# Mutating a minibinder against an ASCH domain-containing protein

Our target was an ASCH domain-containing protein, or possibly a single domain of it.

Here is its sequence: MNQKELIPNPEDRIMCVKVGKVKRENLYEMTRKYWKVDIIRARRATHVLAIVNGIVEEVYNPVDWKYTEDPKHIGRCEFLGVEDEHTTYIGKDVSAFYGKSQNPVKYINM

And here is the 63-residue starting minibinder: QDRFERVLKAIPSKPEEKKERIYKRFIDFFPSPEALEERLKKYKDDFSEEAKEILEAFKELKQ

The two are predicted to dock like this:
Amino acid sequence: MNQKELIPNPEDRIMCVKVGKVKRENLYEMTRKYWKVDIIRARRATHVLAIVNGIVEEVYNPVDWKYTEDPKHIGRCEFLGVEDEHTTYIGKDVSAFYGKSQNPVKYINM
Amino acid sequence: QDRFERVLKAIPSKPEEKKERIYKRFIDFFPSPEALEERLKKYKDDFSEEAKEILEAFKELKQ
């Protein structure tokens, strides 16, 4: 099935993160950590989009961020969040927003 | 301000299974019950019952 391109609401501050192909039950844990990002900027996000193969698999509303304490991930960040129950973004294609970028993190409206 | 308040206010409307999942996420994120309690006190007026449930669950798990 062809997937429609993401059309972001202008009020949403979106952080897209590329996660690998994972089973659904692990998606939150794979999405919430361990990102090399500016924590001040990350805290502005209203939506974190879990991206698998260019498609939005889930949308989280982050409510807190911290630096990861595990020494194997020094300088990386993680969030506490919940699924966005009102989202229309699940199933949308974000490939155009990434373009040729190799960065797994992409910001929209922020 | 802080999206923490939005999540806490939404908890009562969720099915019990989803509430338990959210509680576990809070417990996993904070290093101690005291750290979670400090965070929750910013919003305790509207969340006191939820705060007690989360804190009690956290204390039980850390014993």

The site lay mainly on the target's strands, where hydrophobic V63, L80 and V82 sat among acidic D64 and E83, with E85 in an adjoining loop. The binder's first helix lay over V63, its second covered L80 and its neighbours, and its third reached D64.

Nothing here was measured in a lab: both the structures and the effects of mutations came from computational prediction. Each mutant was built on and compared with the baseline, the best design up to that point.

## R6Q and R25I

We begin with R6Q and R25I, which together were expected to hurt badly. Binder R6 had only grazed the target. But R25, on the second helix, had packed against target Y28, hydrogen-bonded to the G81 backbone and formed a salt bridge with E83. Isoleucine rested on Y28 and L80 but could supply neither polar interaction, a plausible reason for the drop.

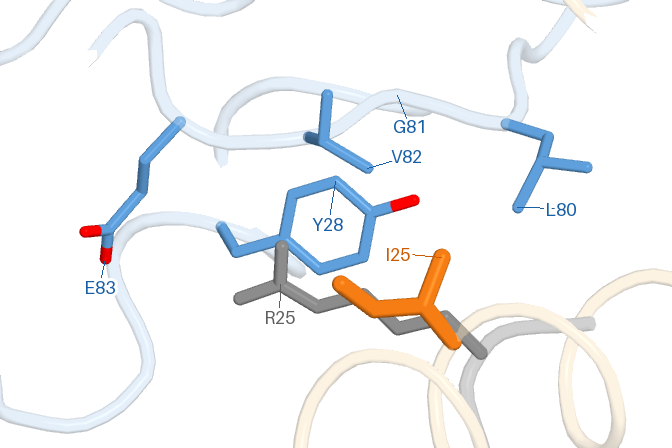
R25I near target Y28, G81 and E83, with the old side chain gray, the new one orange and target residues blue. These views use one predicted model apiece and draw its polar contacts as dashes; the description keeps to bonds found in a majority of the models.

## R3A, R21Y, I22V and R25K

Combining R3A, R21Y, I22V and R25K was expected to make little difference, so the baseline stayed. Lysine preserved arginine's interactions with target Y28, G81 and E83, suggesting that another long, positive side chain could serve. Binder A3 gave up hydrogen bonds to the target backbone and V22 lost target V82, while new hydrogen bonds from binder R6 may have compensated.

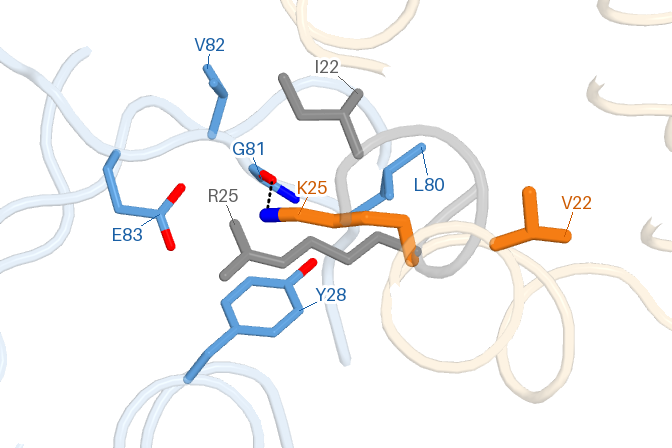
R25K and I22V beside target Y28, G81, V82 and E83.

## R3Q and F26L

R3Q with F26L was also expected to be neutral, and was not kept. Glutamine removed a positive charge near target R13, but also the hydrogen bonds to the backbone of target R43 and A45, perhaps an even trade. The smaller binder L26 only brushed target L80.

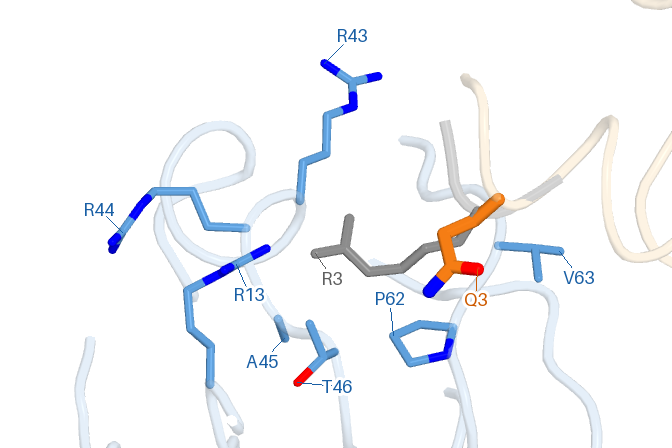
R3Q among target R13, R43, A45 and V63.

## R21A and R25L

The pair R21A and R25L was expected to hurt. Binder R21 had made just a glancing contact with target E83, so suspicion fell on position 25. Leucine lay against target L80 but lost the links to Y28, G81 and E83.

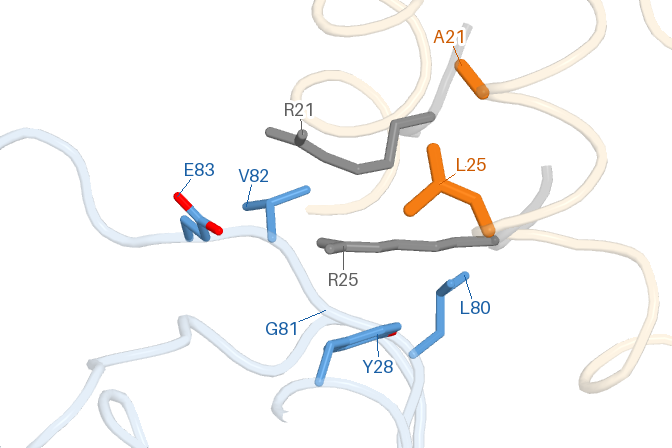
R25L and R21A with target Y28, L80, G81 and E83.

## R3N and D45K

R3N and D45K were expected to help, and this mutant became the baseline. On the first helix, asparagine's short, neutral amide hydrogen-bonded to the backbone of target T46 and P62 and packed against N61 and V63. Alanine and glutamine had also removed the charge near target R13, so the new bonds seemed the likelier advantage. Binder K45 had no lasting target contact, though its contribution was not tested separately.

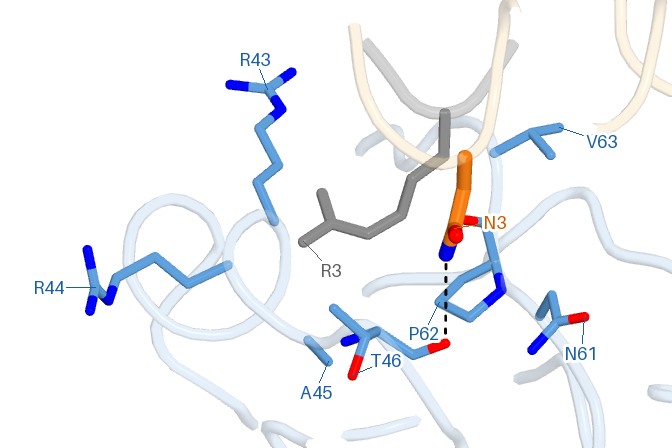
R3N beside target T46, N61, P62 and V63.

## F4W, K14E, K18L and F26Y

Together, F4W, K14E, K18L and F26Y were expected to hurt severely. Binder W4 actually added hydrogen bonds to target V63 and D64, and Y26 still covered target L80. However, binder K14 and K18 had both formed salt bridges with target E85 in this baseline. Losing those, and turning one lysine into an acid, may have outweighed the gains.

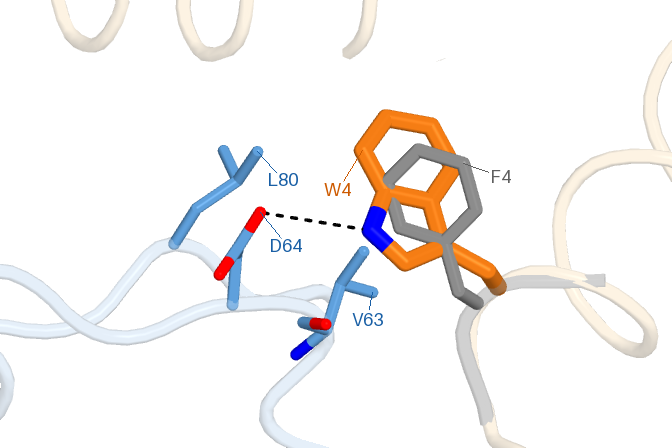
F4W against target V63, D64 and L80.

## F4Y, K18A, F26L and R39E

The mutant carrying F4Y, K18A, F26L and R39E was expected to hurt binding. Tyrosine packed more widely and hydrogen-bonded to target D64, while leucine again hardly reached target L80. K18A removed a salt bridge to target E85, and R39E, on the third helix, removed one to D64. Once more, lost charge pairing was a reasonable suspect.

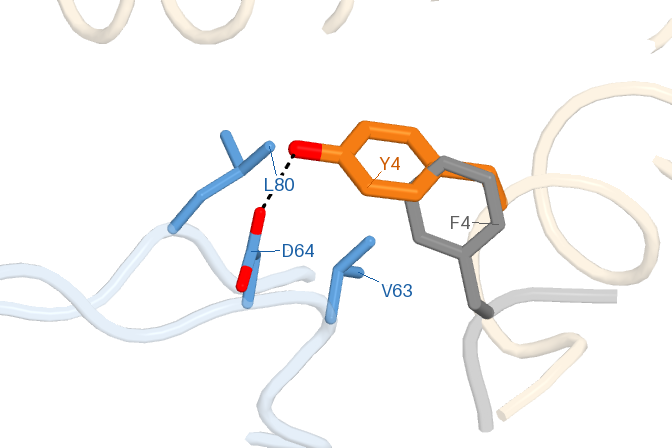
F4Y with target V63, D64 and L80.

## F4G and R25Y

F4G plus R25Y was expected to hurt a great deal. Glycine left almost nothing to rest on target V63. Tyrosine reached target Y28, G81 and V82 and bonded to the E83 backbone, but had no charge for the salt bridge. The binder also shifted on the target and lost its bridges to E85.

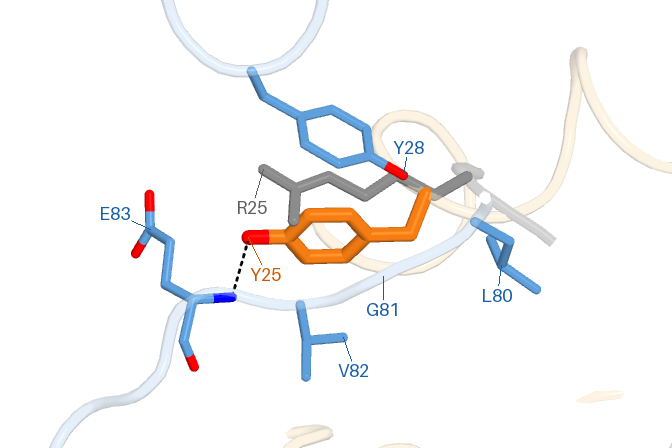
R25Y near target Y28, G81, V82 and E83.

## V7F and R25N

Next came V7F and R25N, expected to hurt sharply. On the first helix, phenylalanine touched target V63 and V82 just as valine had. Asparagine retained the contacts with target Y28 and G81 but not with E83, which pointed toward the salt bridge as the important loss.

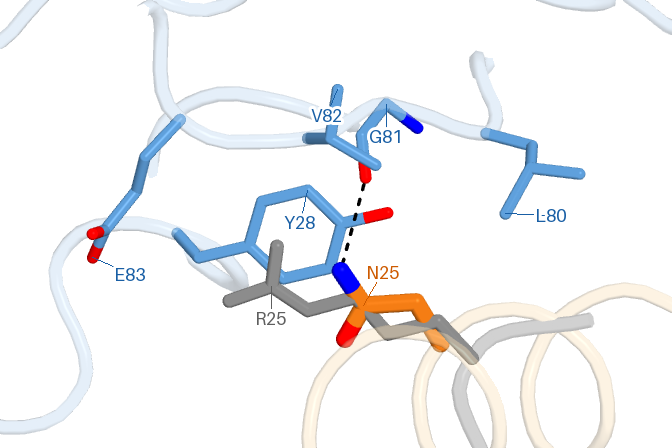
R25N alongside target Y28, G81 and E83.

## F4W, K18R, F26G and F29H

F4W, K18R, F26G and F29H were expected to hurt heavily as a set. Binder F29, on the second helix, had nestled among target D64, W65, K66, E78, F79 and L80. The smaller, more polar histidine gained a hydrogen bond to D64 but lost W65 and E78. Binder G26 left target L80 nearly untouched, the pose moved, and binder R18, though still positive, did not engage target E85. Any of these could have contributed.

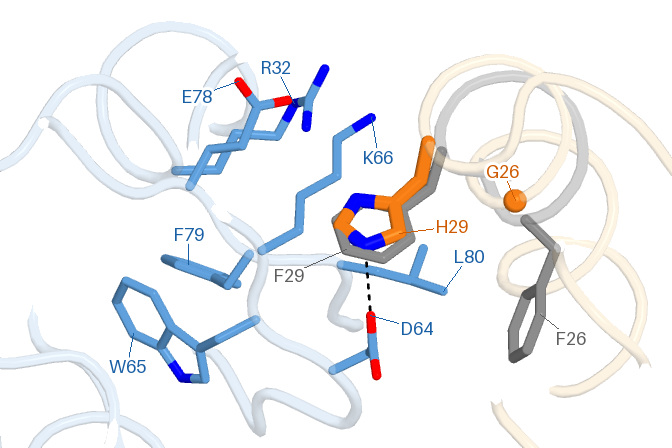
F29H and F26G among target D64, W65, K66, E78, F79 and L80.

## V7F, K9V, R21K and D28V

V7F, K9V, R21K and D28V were expected to help, and all were carried forward. Binder K21 formed a salt bridge with target E83, which arginine had only skimmed. Binder F7 put a larger hydrophobic group on target V63 and V82, and binder F4 gained a backbone-to-backbone hydrogen bond with V63. Binder V9 held no steady contact, and V28 just grazed target E29 and R32.

There were losses too, including binder N3's bonds to target T46 and P62; in this baseline it bonded to R43 and A45. No single mutation could take the credit, but the result suggested that V7F had not been the main trouble when paired with R25N.

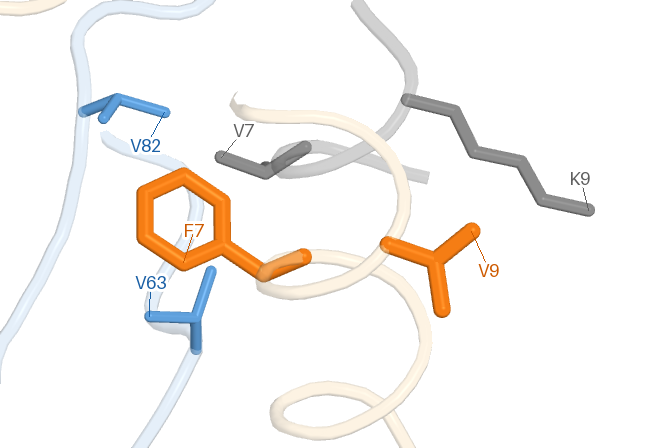
V7F and K9V, with target V63 and V82.

## E17A and S32T

E17A and S32T were expected to help, and both entered the baseline. Neither binder position, 17 in the second helix or 32 in the following loop, held a steady target contact before or after. Alanine generally suits helices, but the contacts did not explain this gain.

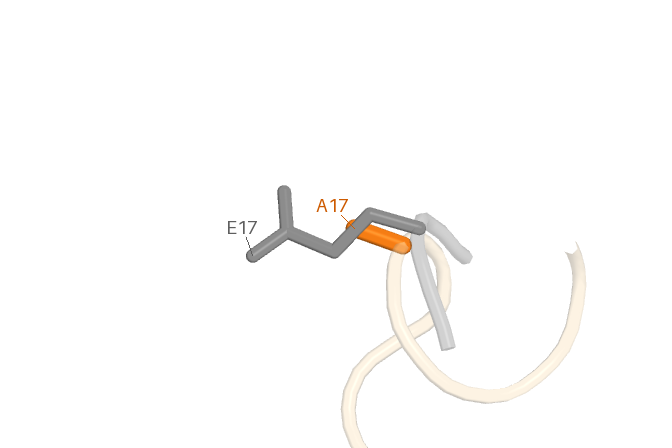
E17A, with no target residue close enough to draw.

## R6V and K18Y

Introducing R6V and K18Y was expected to hurt. Valine removed a like charge near target R13, which might have been welcome. But tyrosine gave up lysine's packing and salt bridge with target E85, and binder N3 lost its bonds to the target backbone. Those losses probably counted for more.

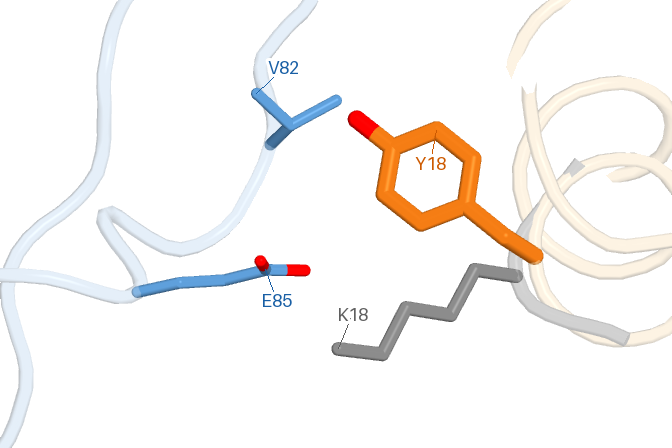
K18Y beside target V82 and E85.

## F4Y, F7M, F30N and R39Y

The combination of F4Y, F7M, F30N and R39Y was expected to hurt greatly. The binder could no longer be placed reliably, so its new contacts were unknown. Binder F4 and F7 had covered target V63, F30 had skirted target D64 and L80, and R39 had paired with D64. Disturbing them all at once may have been too much.

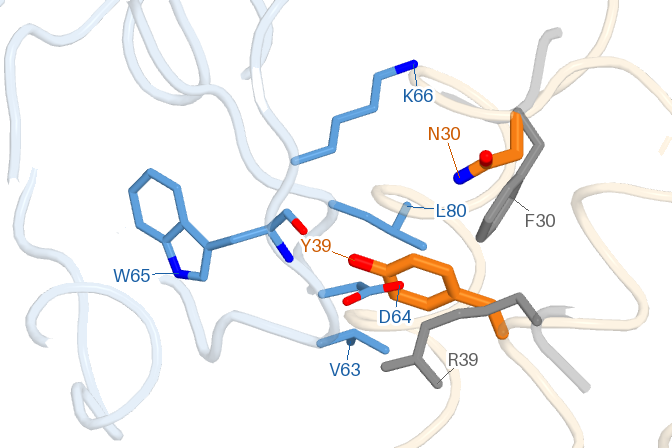
R39Y and F30N laid onto the earlier design's pose, near target V63, D64 and L80.

## Q1M, R25N, P33V and D46E

Q1M, R25N, P33V and D46E were expected to hurt substantially. Of these binder positions, only 25 steadily touched the target. Asparagine again kept target Y28 and G81 while losing E83, and binder N3 lost its contacts as well. The missing salt bridge was a recurring suspect.

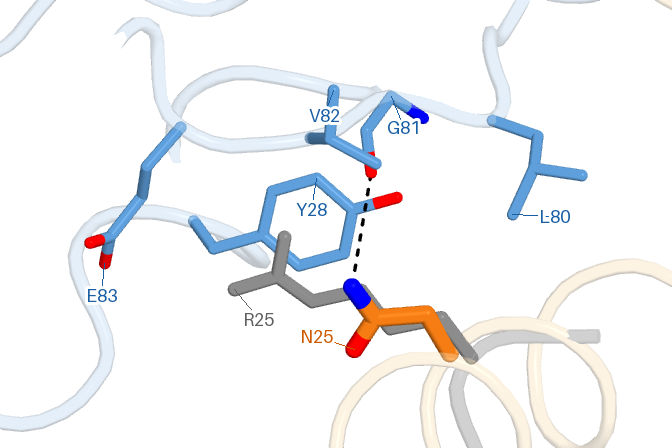
R25N near target Y28, G81 and E83.

## N3Q and R25Y

Pairing N3Q with R25Y was expected to hurt markedly. Glutamine, one carbon longer than asparagine, stayed on target V63 but lost the backbone bonds to R43 and A45. Tyrosine hydrogen-bonded to target E83, apparently a poor substitute for charge pairing.

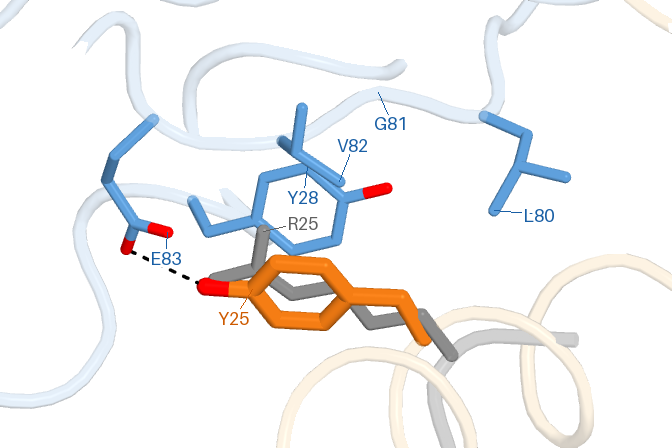
R25Y with target Y28, G81, V82 and E83.

## F4L and F29N

F4L and F29N were expected to hurt by a wide margin. Their backbone hydrogen bonds, to target V63 and K66 respectively, survived. What shrank was the packing: leucine lost target D64, and asparagine, despite a hydrogen bond to D64, packed only against target L80. That suggested the broad aromatic surfaces had mattered.

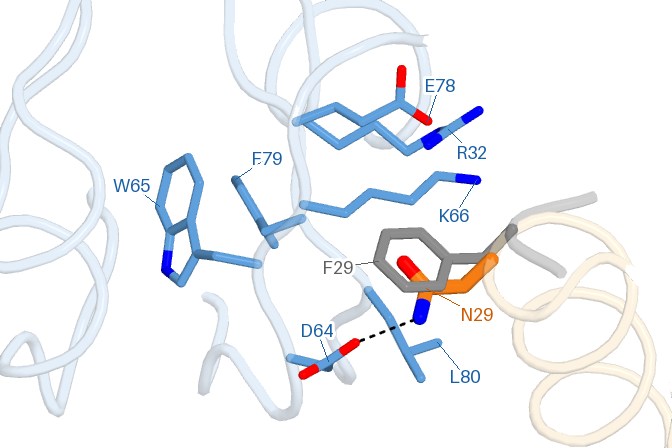
F29N among target D64, W65, K66, E78, F79 and L80.

## S13K and P31G

S13K with P31G was expected to hurt. Neither binder position steadily touched the target before or after, yet binder N3 lost its hold on target R43, A45 and V63. Swapping a rigid loop proline for glycine may have loosened the binder, but the contacts offered no direct explanation.

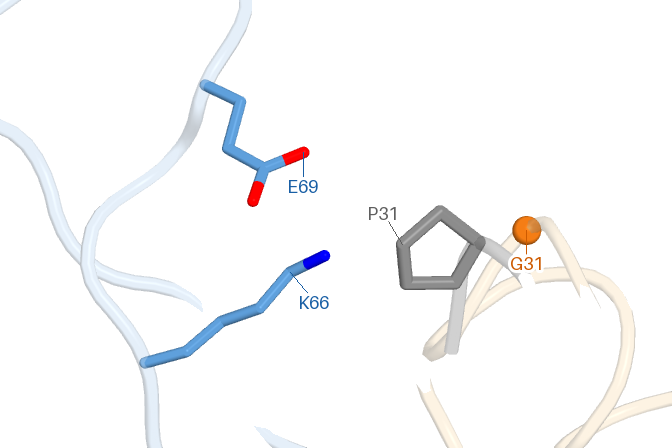
P31G with target K66 and E69.

## R3N, V7F, K9V, E17A, R21K, D28V, S32T and D45K

The best design overall was the baseline reached with E17A and S32T. Its eight accumulated mutations were expected to help greatly relative to the start, and its interface was predicted with confidence.

Here is that sequence: QDNFERFLVAIPSKPEAKKEKIYKRFIVFFPTPEALEERLKKYKKDFSEEAKEILEAFKELKQ

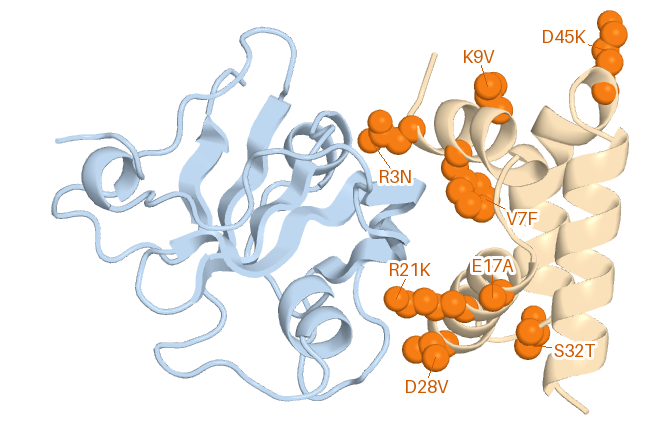
The whole final complex, with the target pale blue, the binder pale orange and side chains that differ from the start as orange spheres.

So what did this target want? Mutations always came in groups, so these lessons were inferences. The predictions favored a hydrophobic centre: binder F4 and F7 over target V63, binder F7 and I22 against target V82, and binder F29 spread across the patch from target D64 to K66 and E78 to L80. Binder F26 also covered L80, though leucine there was tolerated in one mutant.

Around that centre, they favored positive side chains facing the target's acids: binder K18 for E85, K21 and R25 for E83, and R39 for D64. Position 25 appeared to need a long, positive side chain, with lysine the only replacement tried that seemed tolerated. At binder position 3, they favored asparagine, bonding to the target's backbone.

What the predictions argued against was an uncharged residue at binder position 25, a smaller polar one at 29, glycine in place of interface aromatics or the loop proline at 31, and giving up the salt bridges from 18 and 39, even when new hydrogen bonds appeared elsewhere.